How do you grip a protein surface where oily helical side chains lie beside the polar backbone of a strand? Hydrophobic groups need snug cover, while any polar group that gives up its water needs a new partner. That is the problem facing our nanobody at this site on a VRR-NUC domain-containing protein. Every structure here is a model, and every effect on binding is a computed judgment of that model's interface, with nothing measured.

The target sequence: MKKEETSEKVFERELSKFVEESGGMAVKLLSQFIKGLPDRMFLLKSGIVVFVEFKSTGKKPTKIQSYIHAKIQALGFQVLVVDSVETYEEAKKIINHLLTMQKILYGR

The starting nanobody, our first lead: EVQLQESGGGLVQAGGSLRLSCAASGSILGAYWTGWYRQAPGKQREVVAVIRGGGKIKYVDSVKGRFTISRDNAKNTVYLQMNSLKPEDTAVYYCNVLGLNRRSGMEWGKGTLVTVSS

The predicted pose of the binder on its target:
Amino acid sequence: MKKEETSEKVFERELSKFVEESGGMAVKLLSQFIKGLPDRMFLLKSGIVVFVEFKSTGKKPTKIQSYIHAKIQALGFQVLVVDSVETYEEAKKIINHLLTMQKILYGR
Amino acid sequence: EVQLQESGGGLVQAGGSLRLSCAASGSILGAYWTGWYRQAPGKQREVVAVIRGGGKIKYVDSVKGRFTISRDNAKNTVYLQMNSLKPEDTAVYYCNVLGLNRRSGMEWGKGTLVTVSS
């Protein structure tokens, strides 16, 4: 029980730290009007935005989360799920890839 | 999980043209990042052209004006039109799609070889 919440909170903190150390902004999304938003919005150089939902291992997005995340993806934004060490590492690879490609494509 | 397969590579004379295709086994609608990359012998894989979420397109400087990336969502296919080919364009070309799998996020093809003879 306690370790699942601790792991989720740790991934959220560590991924946010990674984004900020890479020159981005990690924004916690607090919804008063729209339920089901992802936990974090990461703003990267050259106007790249990545949304991330953090879940305890074995938990799935709720129906409202799935609906809202699908709408965000339909608008052309990436929405990731981090719920394990594997998905955490994949999220870092994706963010690193985007940052590297930005440097090549935009000169920064 | 979506699989990608590149095609259209081959041997072409300098100054010639080729059109590469990347067929996806499922929908690519909603992909955040759709791109072509290349890897020349002894070099690292490098980005060539991308379509970002929202439709913005970017090219690496060395191919600007010569290459055109496009996407046909109805056919789940990404294209790279390559004109005015040069020997330095010789490489294995890969397509890459981000944002189709929320857990991994990156999908790669197996590559198609383009050889440009002088």
């Amino acid at each position: 029980m306690k370790k699942e919440e601790t792991s989720e909170k740790v991934f959220e903190r560590e991924l946010s730290k990674f984004v900020e150390e890479s020159g981005g902004m990690a924004v916690k999304l607090l919804s008063q009007f729209i339920k089901g938003l992802p936990d974090r919005m990461f703003l990267l150089k050259s106007g790249i935005v990545v949304f991330v939902e953090f879940k305890s291992t074995g938990k799935k997005p709720t129906k409202i989360q799935s609906y809202i995340h699908a709408k965000i993806q339909a608008l052309g934004f990436q929405v990731l799920v981090v719920d394990s060490v594997e998905t955490y590492e994949e999220a870092k690879k994706i963010i690193n890839h985007l940052l590297t490609m930005q440097k090549i494509l935009y000169g920064r | 999980e979506v699989q990608l397969q590149e095609s259209g590579g081959g041997l072409v004379q300098a100054g010639g043209s080729l059109r590469l295709s990347c067929a996806a086994s499922g929908s690519i609608l909603g992909a955040y990042w759709t791109g072509w990359y290349r890897q020349a012998p002894g070099k690292q894989r490098e980005v060539v052209a991308v379509i970002r979420g929202g439709g913005k397109i970017k090219y690496v400087d060395s191919v600007k004006g010569r290459f055109t990336i496009s996407r046909d969502n109805a056919k789940n296919t990404v294209y790279l039109q390559m004109n005015s080919l040069k020997p330095e364009d010789t490489a294995v070309y890969y397509c890459n799609v981000l944002g189709l799998n929320r857990r991994s996020g990156m999908e790669w093809g197996k590559g198609t070889l383009v050889t440009v003879s002088s």

Residues are numbered sequentially along each chain, so the nanobody does not follow an antibody numbering scheme.

We begin in the binder's CDR3 loop, where Gly99 only grazes the target's Gln73 and Gln78. Would Gly99→Arg disrupt binding? Yes, the prediction is severe disruption. The variant has no reliable placement on the target, so we cannot read off new contacts. Glycine has no side chain, and a long, charged one may simply not fit here.

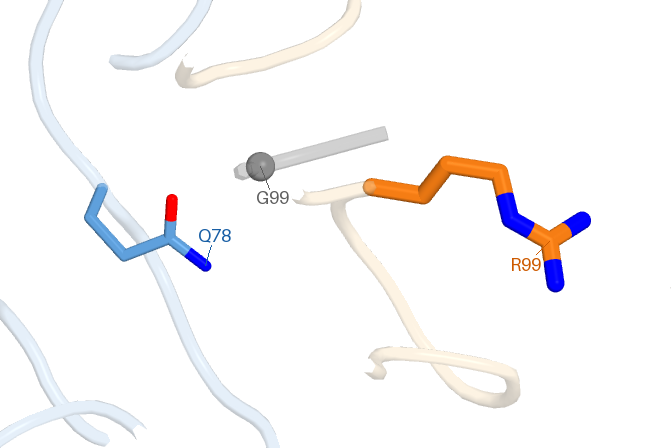
Gly99→Arg near target Gln78, with the old side chain gray, the new one orange and target residues blue, as in all the close-ups. The close-ups each come from a single predicted structure, whose polar contacts are dashed; only those that persist from model to model count as bonds in the text.

In CDR2, the binder's Arg52 hydrogen-bonds to the target's Tyr106 and to the backbone of its Ser46 and Gly47. If the current lead acquires Arg52→Phe, which way does binding move? Sharply downward, the model says, and it finds no dependable pose. A phenyl ring cannot replace any of those hydrogen bonds, which is the likely cost.

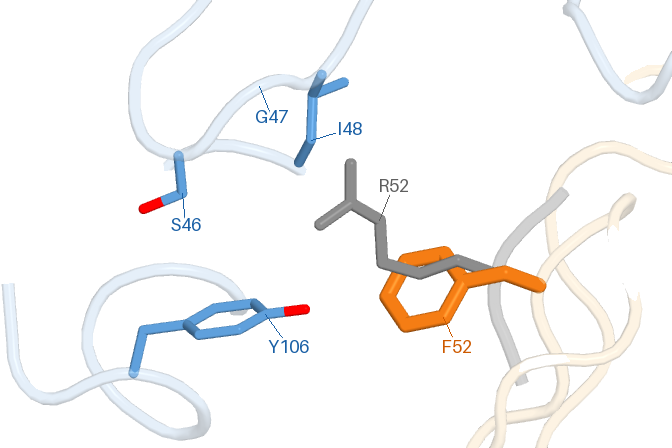
Arg52→Phe with target Ser46, Gly47, Ile48 and Tyr106.

Ser104, in the binder's CDR3, just brushes the target's Glu90 and Ile94. Does Ser104→Leu damage binding? It does; predicted binding suffers, and the pose becomes uncertain. Leucine might seem a good match for Ile94, but it could also bring an oily group against the charge of Glu90.

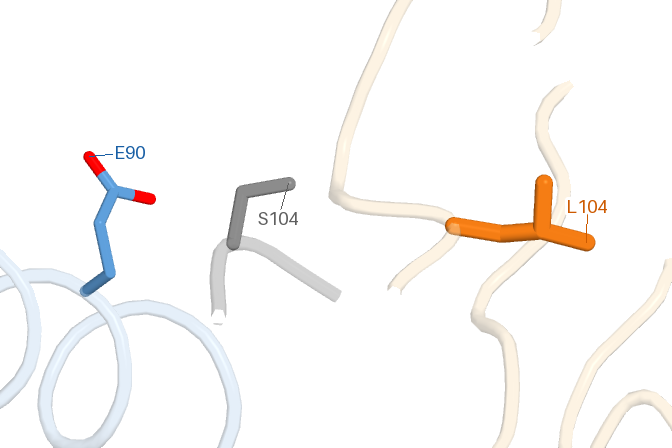
Ser104→Leu, laid onto the earlier design's pose, beside target Glu90.

Stay with that lightly touching serine. Does the Ser104→Phe variant bind more tightly than the current lead? No, less tightly by prediction, again without a trustworthy pose. Taken with leucine, this suggests that the position prefers something small or polar, though we cannot tell which property matters.

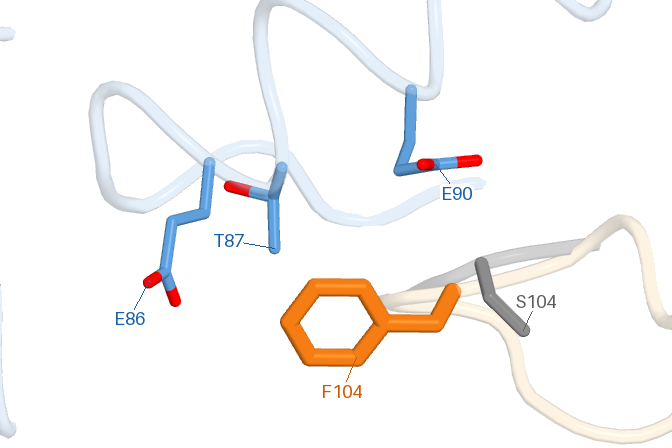
Ser104→Phe with target Glu86, Thr87 and Glu90.

Return to the binder's Arg52, with its hydrogen bonds to target Ser46, Gly47 and Tyr106. Would Arg52→Pro disrupt binding? Yes, the computed loss is large, and no convincing complex emerges. Like phenylalanine, proline offers no side-chain hydrogen bond, and its ring may also distort the CDR2 backbone.

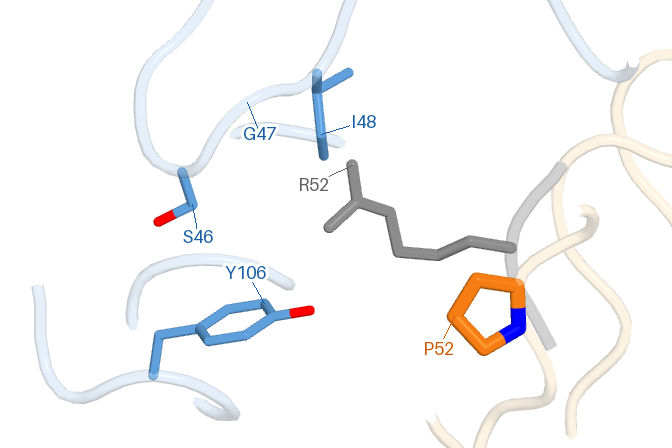
Arg52→Pro with target Ser46, Gly47, Ile48 and Tyr106.

In CDR1, the binder's Tyr32 rests against the target's Ile48, Phe77, Gln78 and Leu98 and hydrogen-bonds to the backbone of Val49. Suppose we make Tyr32→Asn: where does binding go? Far downward, in the prediction, with the binder's position left unresolved. Asparagine can form hydrogen bonds, but it probably lacks both the reach and the broad face that let tyrosine serve backbone and hydrophobic neighbors together.

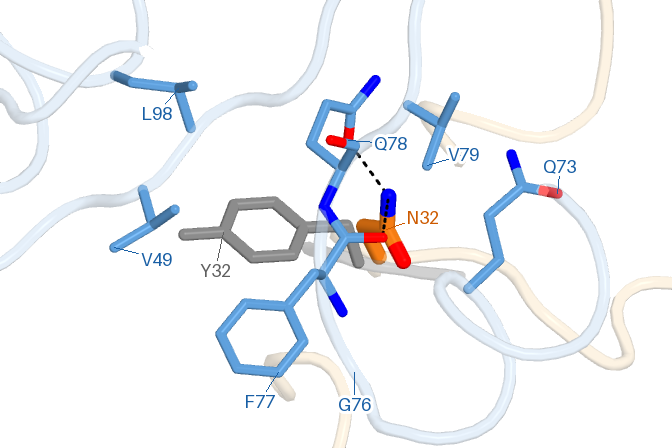
Tyr32→Asn among target residues including Val49, Phe77, Gln78 and Leu98.

The binder's Arg103, in CDR3, forms a salt bridge with the target's Asp83 and leans on Thr87. Is Arg103→Leu harmful? It is; binding is expected to weaken, and the model cannot settle on a pose. Leucine has no charge to offer the aspartate, so losing the salt bridge is the natural explanation.

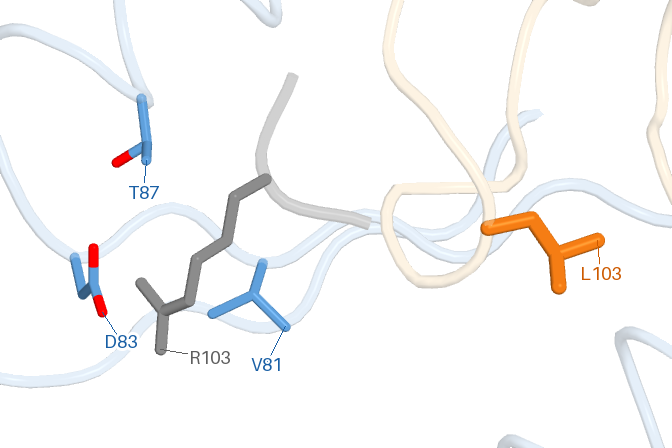
Arg103→Leu, laid onto the earlier design's pose, with target Val81, Asp83 and Thr87.

Gly53, in the binder's CDR2, makes only glancing contact with the target's Gly76. Does Gly53→Ser give a tighter binder? Yes, a tighter one is predicted, and it becomes the current lead. Serine now nestles against Gly76. In CDR3, the backbone of Gly99 and the side chain of Arg102 gain hydrogen bonds to target Gln73. Meanwhile binder Tyr32 leaves target Ile48, and binder Arg52 loses its backbone partners. A small side chain plausibly fills a gap and shifts how the loops sit.

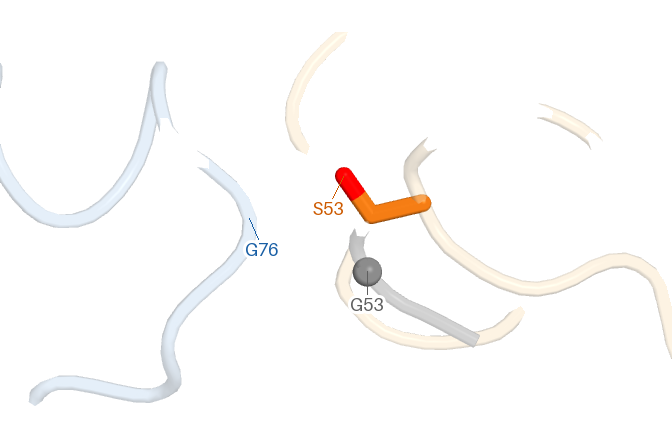
Gly53→Ser beside target Gly76.

The binder's Leu98, in CDR3, lies against a target residue that happens also to be Leu98. Would Leu98→Tyr in the binder disrupt binding? Yes, and badly, according to the model, which gives no credible pose. A long aromatic side chain with a polar tip may be too much for a space that holds leucine.

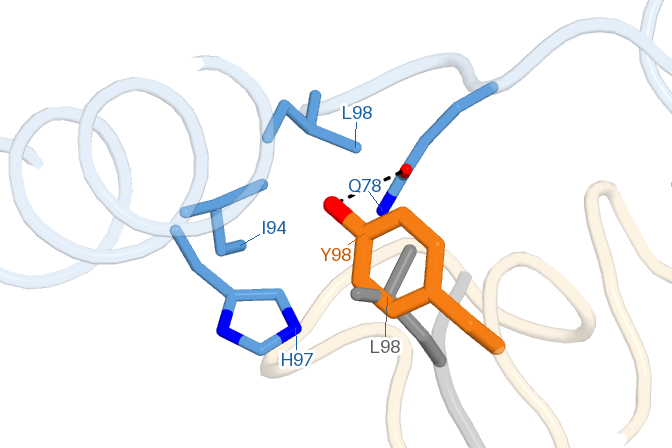
Binder Leu98→Tyr with target Gln78, Ile94, His97 and Leu98.

Further along CDR3, the binder's Met106 covers the target's Ile94 and His97. With Met106→Gln, which direction does binding take? Downward, the calculation indicates. Glutamine hydrogen-bonds to His97 but gives up methionine's packing. Binder Arg102 trades packing on target His69 for a hydrogen bond to it, and both Arg102 and Gly99 lose their bonds to target Gln73. The new polar contacts apparently do not repay these losses.

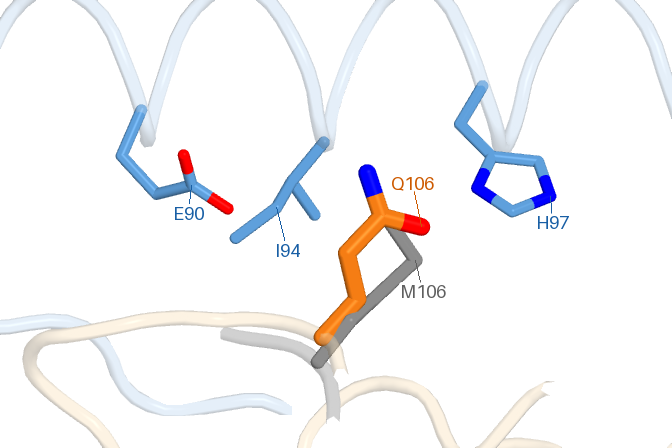
Met106→Gln with target Glu90, Ile94 and His97.

Consider again the contact between the binder's Leu98 and the target's Leu98. Does Leu98→Ile in the binder do damage? It doesn't; predicted binding improves, and we carry this replacement forward. Isoleucine keeps that contact and adds target Ile94. Elsewhere, binder Tyr32 and Arg52 regain hydrogen bonds to the backbone of target Val49 and Gly47, respectively, and binder Trp108 settles on target His97. Since leucine and isoleucine are isomers, shape is the likely difference: this spot seems to suit a compact group that branches near the backbone.

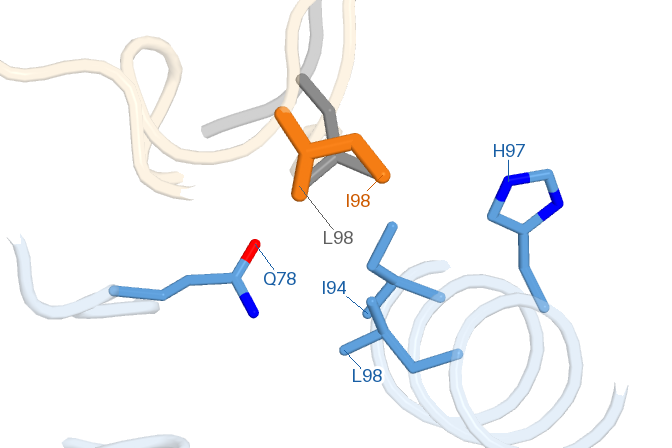
Binder Leu98→Ile with target Gln78, Ile94, His97 and Leu98.

The binder's Arg102 stretches across the target's His69, Gln73, Val79 and Val81, hydrogen-bonds to Gln73, and pairs backbone to backbone with Val81. Does the Arg102→Ser variant hold on more tightly? No, its modelled grip is looser. Serine keeps the bonds to Gln73 and Val81, adds one to the Val79 backbone and touches Leu80. But arginine's broad packing is gone, as is the bond from binder Gly99 to target Gln73. Arginine probably matters here for its long body as well as its polar end.

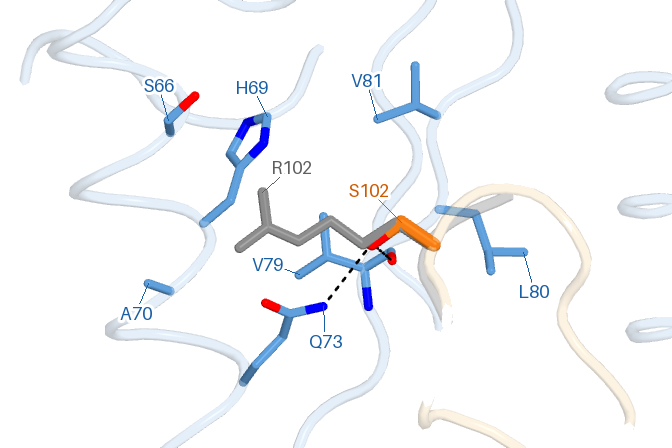
Arg102→Ser among target residues including His69, Gln73, Val79, Leu80 and Val81.

In the current lead, the binder's Arg52 hydrogen-bonds to the backbone of target Ser46 and Gly47. Would Arg52→Tyr disrupt binding? No, it is predicted to enhance binding, and this variant takes the lead. Tyrosine finds a different partner, packing against and hydrogen-bonding to target Gln102. Binder Trp33 also reaches Gln102 and binder Lys56 bonds to target Tyr106, while Tyr32 loses its bond to the Val49 backbone. Why should tyrosine gain where phenylalanine and proline lose? Like arginine, it has a long reach and a hydrogen-bonding tip. The hydroxyl is thus the likely answer, although the other replacements belong to an earlier lead, so the comparison is imperfect.

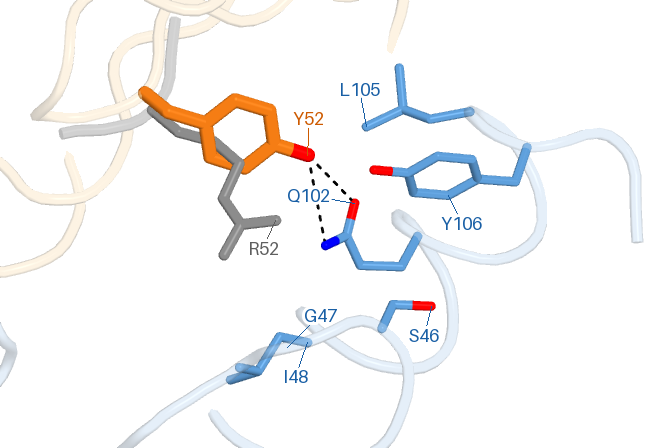
Arg52→Tyr among target residues including Ser46, Gly47, Gln102 and Tyr106.

The backbone of the binder's Gly99 now hydrogen-bonds to the target's Gln73. If this lead acquires Gly99→Arg, which way does binding move? Steeply downward, by the model's account, and once more without a reliable pose. The same result in different backgrounds strengthens the inference that the loop has no room for arginine here.

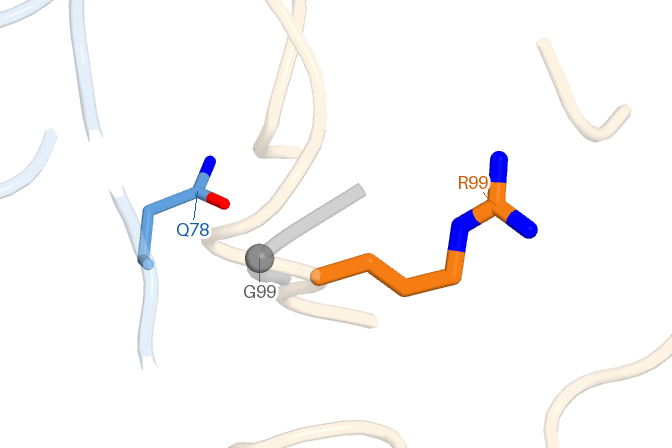
Gly99→Arg in the updated lead, near target Gln78.

Asn101, in the binder's CDR3, scarcely meets the target's Leu80. Does Asn101→Gly hurt binding? It does; computed binding falls. The glycine backbone bonds to target Gln73, but binder Gly99 loses its own bond to that residue and binder Arg102 stops packing on it. Binder Trp33 also leaves target Gln102. Asparagine may help hold the loop in shape, a job that needs little contact with the target.

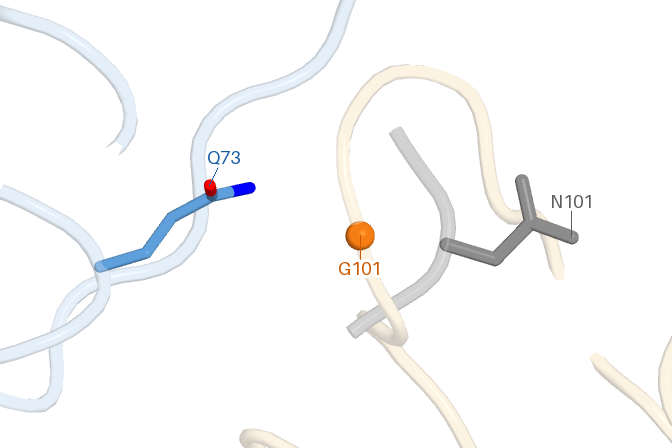
Asn101→Gly with target Gln73.

In CDR1, the binder's Trp33 spreads over the target's Leu98, Met101, Gln102 and Leu105. Does the Trp33→Ile variant bind more tightly than the current lead? Yes, more tightly in the prediction, so we keep it. Isoleucine touches only Met101, and binder Tyr37 loses its contact with that methionine. Next door, however, binder Tyr32 recovers its packing on target Ile48 and Phe77 and its bond to the Val49 backbone. Perhaps the smaller side chain lets its neighbor sit better, so a round has to be read across the whole interface.

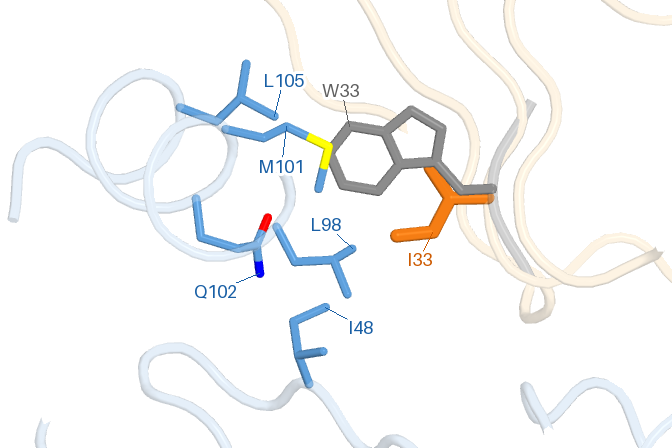
Trp33→Ile with target Ile48, Leu98, Met101, Gln102 and Leu105.

The binder's Gly105, in CDR3, hydrogen-bonds through its backbone to the target's Gln78. Would Gly105→His disrupt binding? Yes, weaker binding is predicted. Histidine packs against target Leu80 and Ile94, but the Gln78 bond disappears and binder Arg103 lifts off target Thr87. Making room for the ring probably displaces the loop.

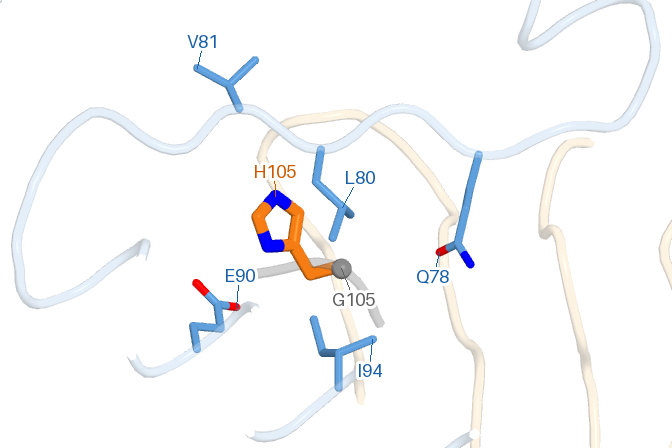
Gly105→His with target Gln78, Leu80, Val81, Glu90 and Ile94.

The binder's Ile33 sits against the target's Met101. Imagine Ile33→Phe: does binding rise or fall? It falls a long way, the model predicts. Phenylalanine touches target Leu98 as well as Met101, and binder Arg102 gains a bond to the backbone of target Val79, while binder Val50 loses contact with Met101. These changes do not explain so large a drop. With isoleucine ahead of both tryptophan and phenylalanine, we can infer that an aromatic ring fits poorly here.

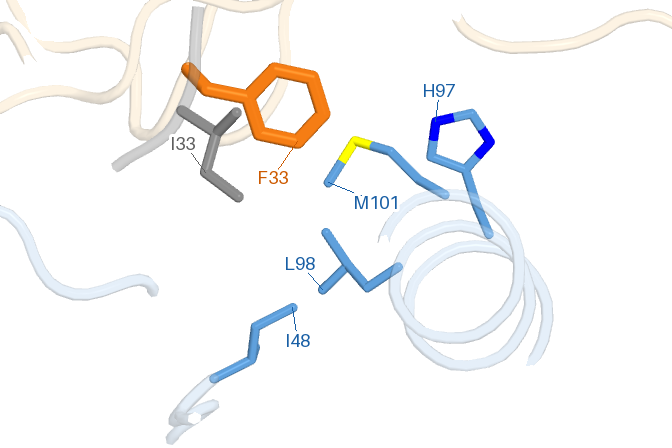
Ile33→Phe with target Ile48, His97, Leu98 and Met101.

The best design overall therefore carries Trp33→Ile, Arg52→Tyr, Gly53→Ser and Leu98→Ile. Its predicted binding is far better than that of the starting nanobody, and its interface is modelled with confidence.

Its sequence: EVQLQESGGGLVQAGGSLRLSCAASGSILGAYITGWYRQAPGKQREVVAVIYSGGKIKYVDSVKGRFTISRDNAKNTVYLQMNSLKPEDTAVYYCNVIGLNRRSGMEWGKGTLVTVSS

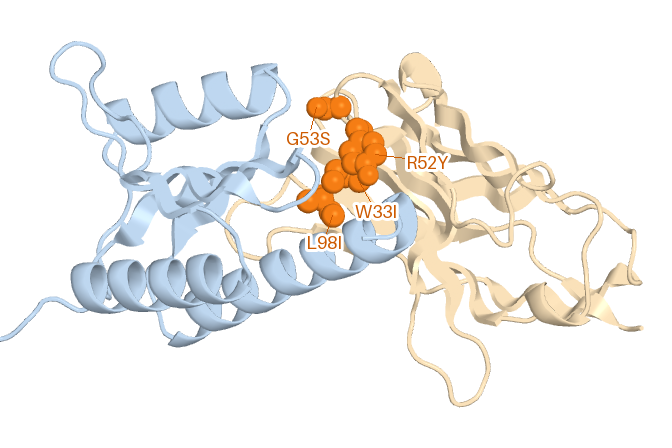
The whole final complex, with the target pale blue, the binder pale orange and the side chains that differ from the start as orange spheres.

So what does this target want from a binder? Along its helical face, the predictions favor aliphatic cover: binder Ile33, Val47 and Val50 around target Met101, Ile104 and Leu105, binder Met106 over target Ile94 and His97, and a compact isoleucine at binder position 98. They favor tyrosine where packing and hydrogen bonding are needed together, with binder Tyr32 at target Ile48, Phe77 and the Val49 backbone, and binder Tyr52 at target Gln102. Binder Tyr37 meets target His97 in the same way, though it goes untested. A small serine at binder position 53 suits target Gly76.

In CDR3, the predictions favor a long arginine at 102 lying across target His69, Gln73, Val79 and Val81, and a positive charge at 103 for target Asp83. They also favor keeping binder Gly99 and Gly105, whose backbones bond to target Gln73 and Gln78, and the inconspicuous Asn101 and Ser104. On the binder, they argue against aromatic rings at 33 and 98, bulk at 99, 104 and 105, short polar side chains at 32 and 102, a polar substitute for Met106, and side chains at 52 that cannot hydrogen-bond.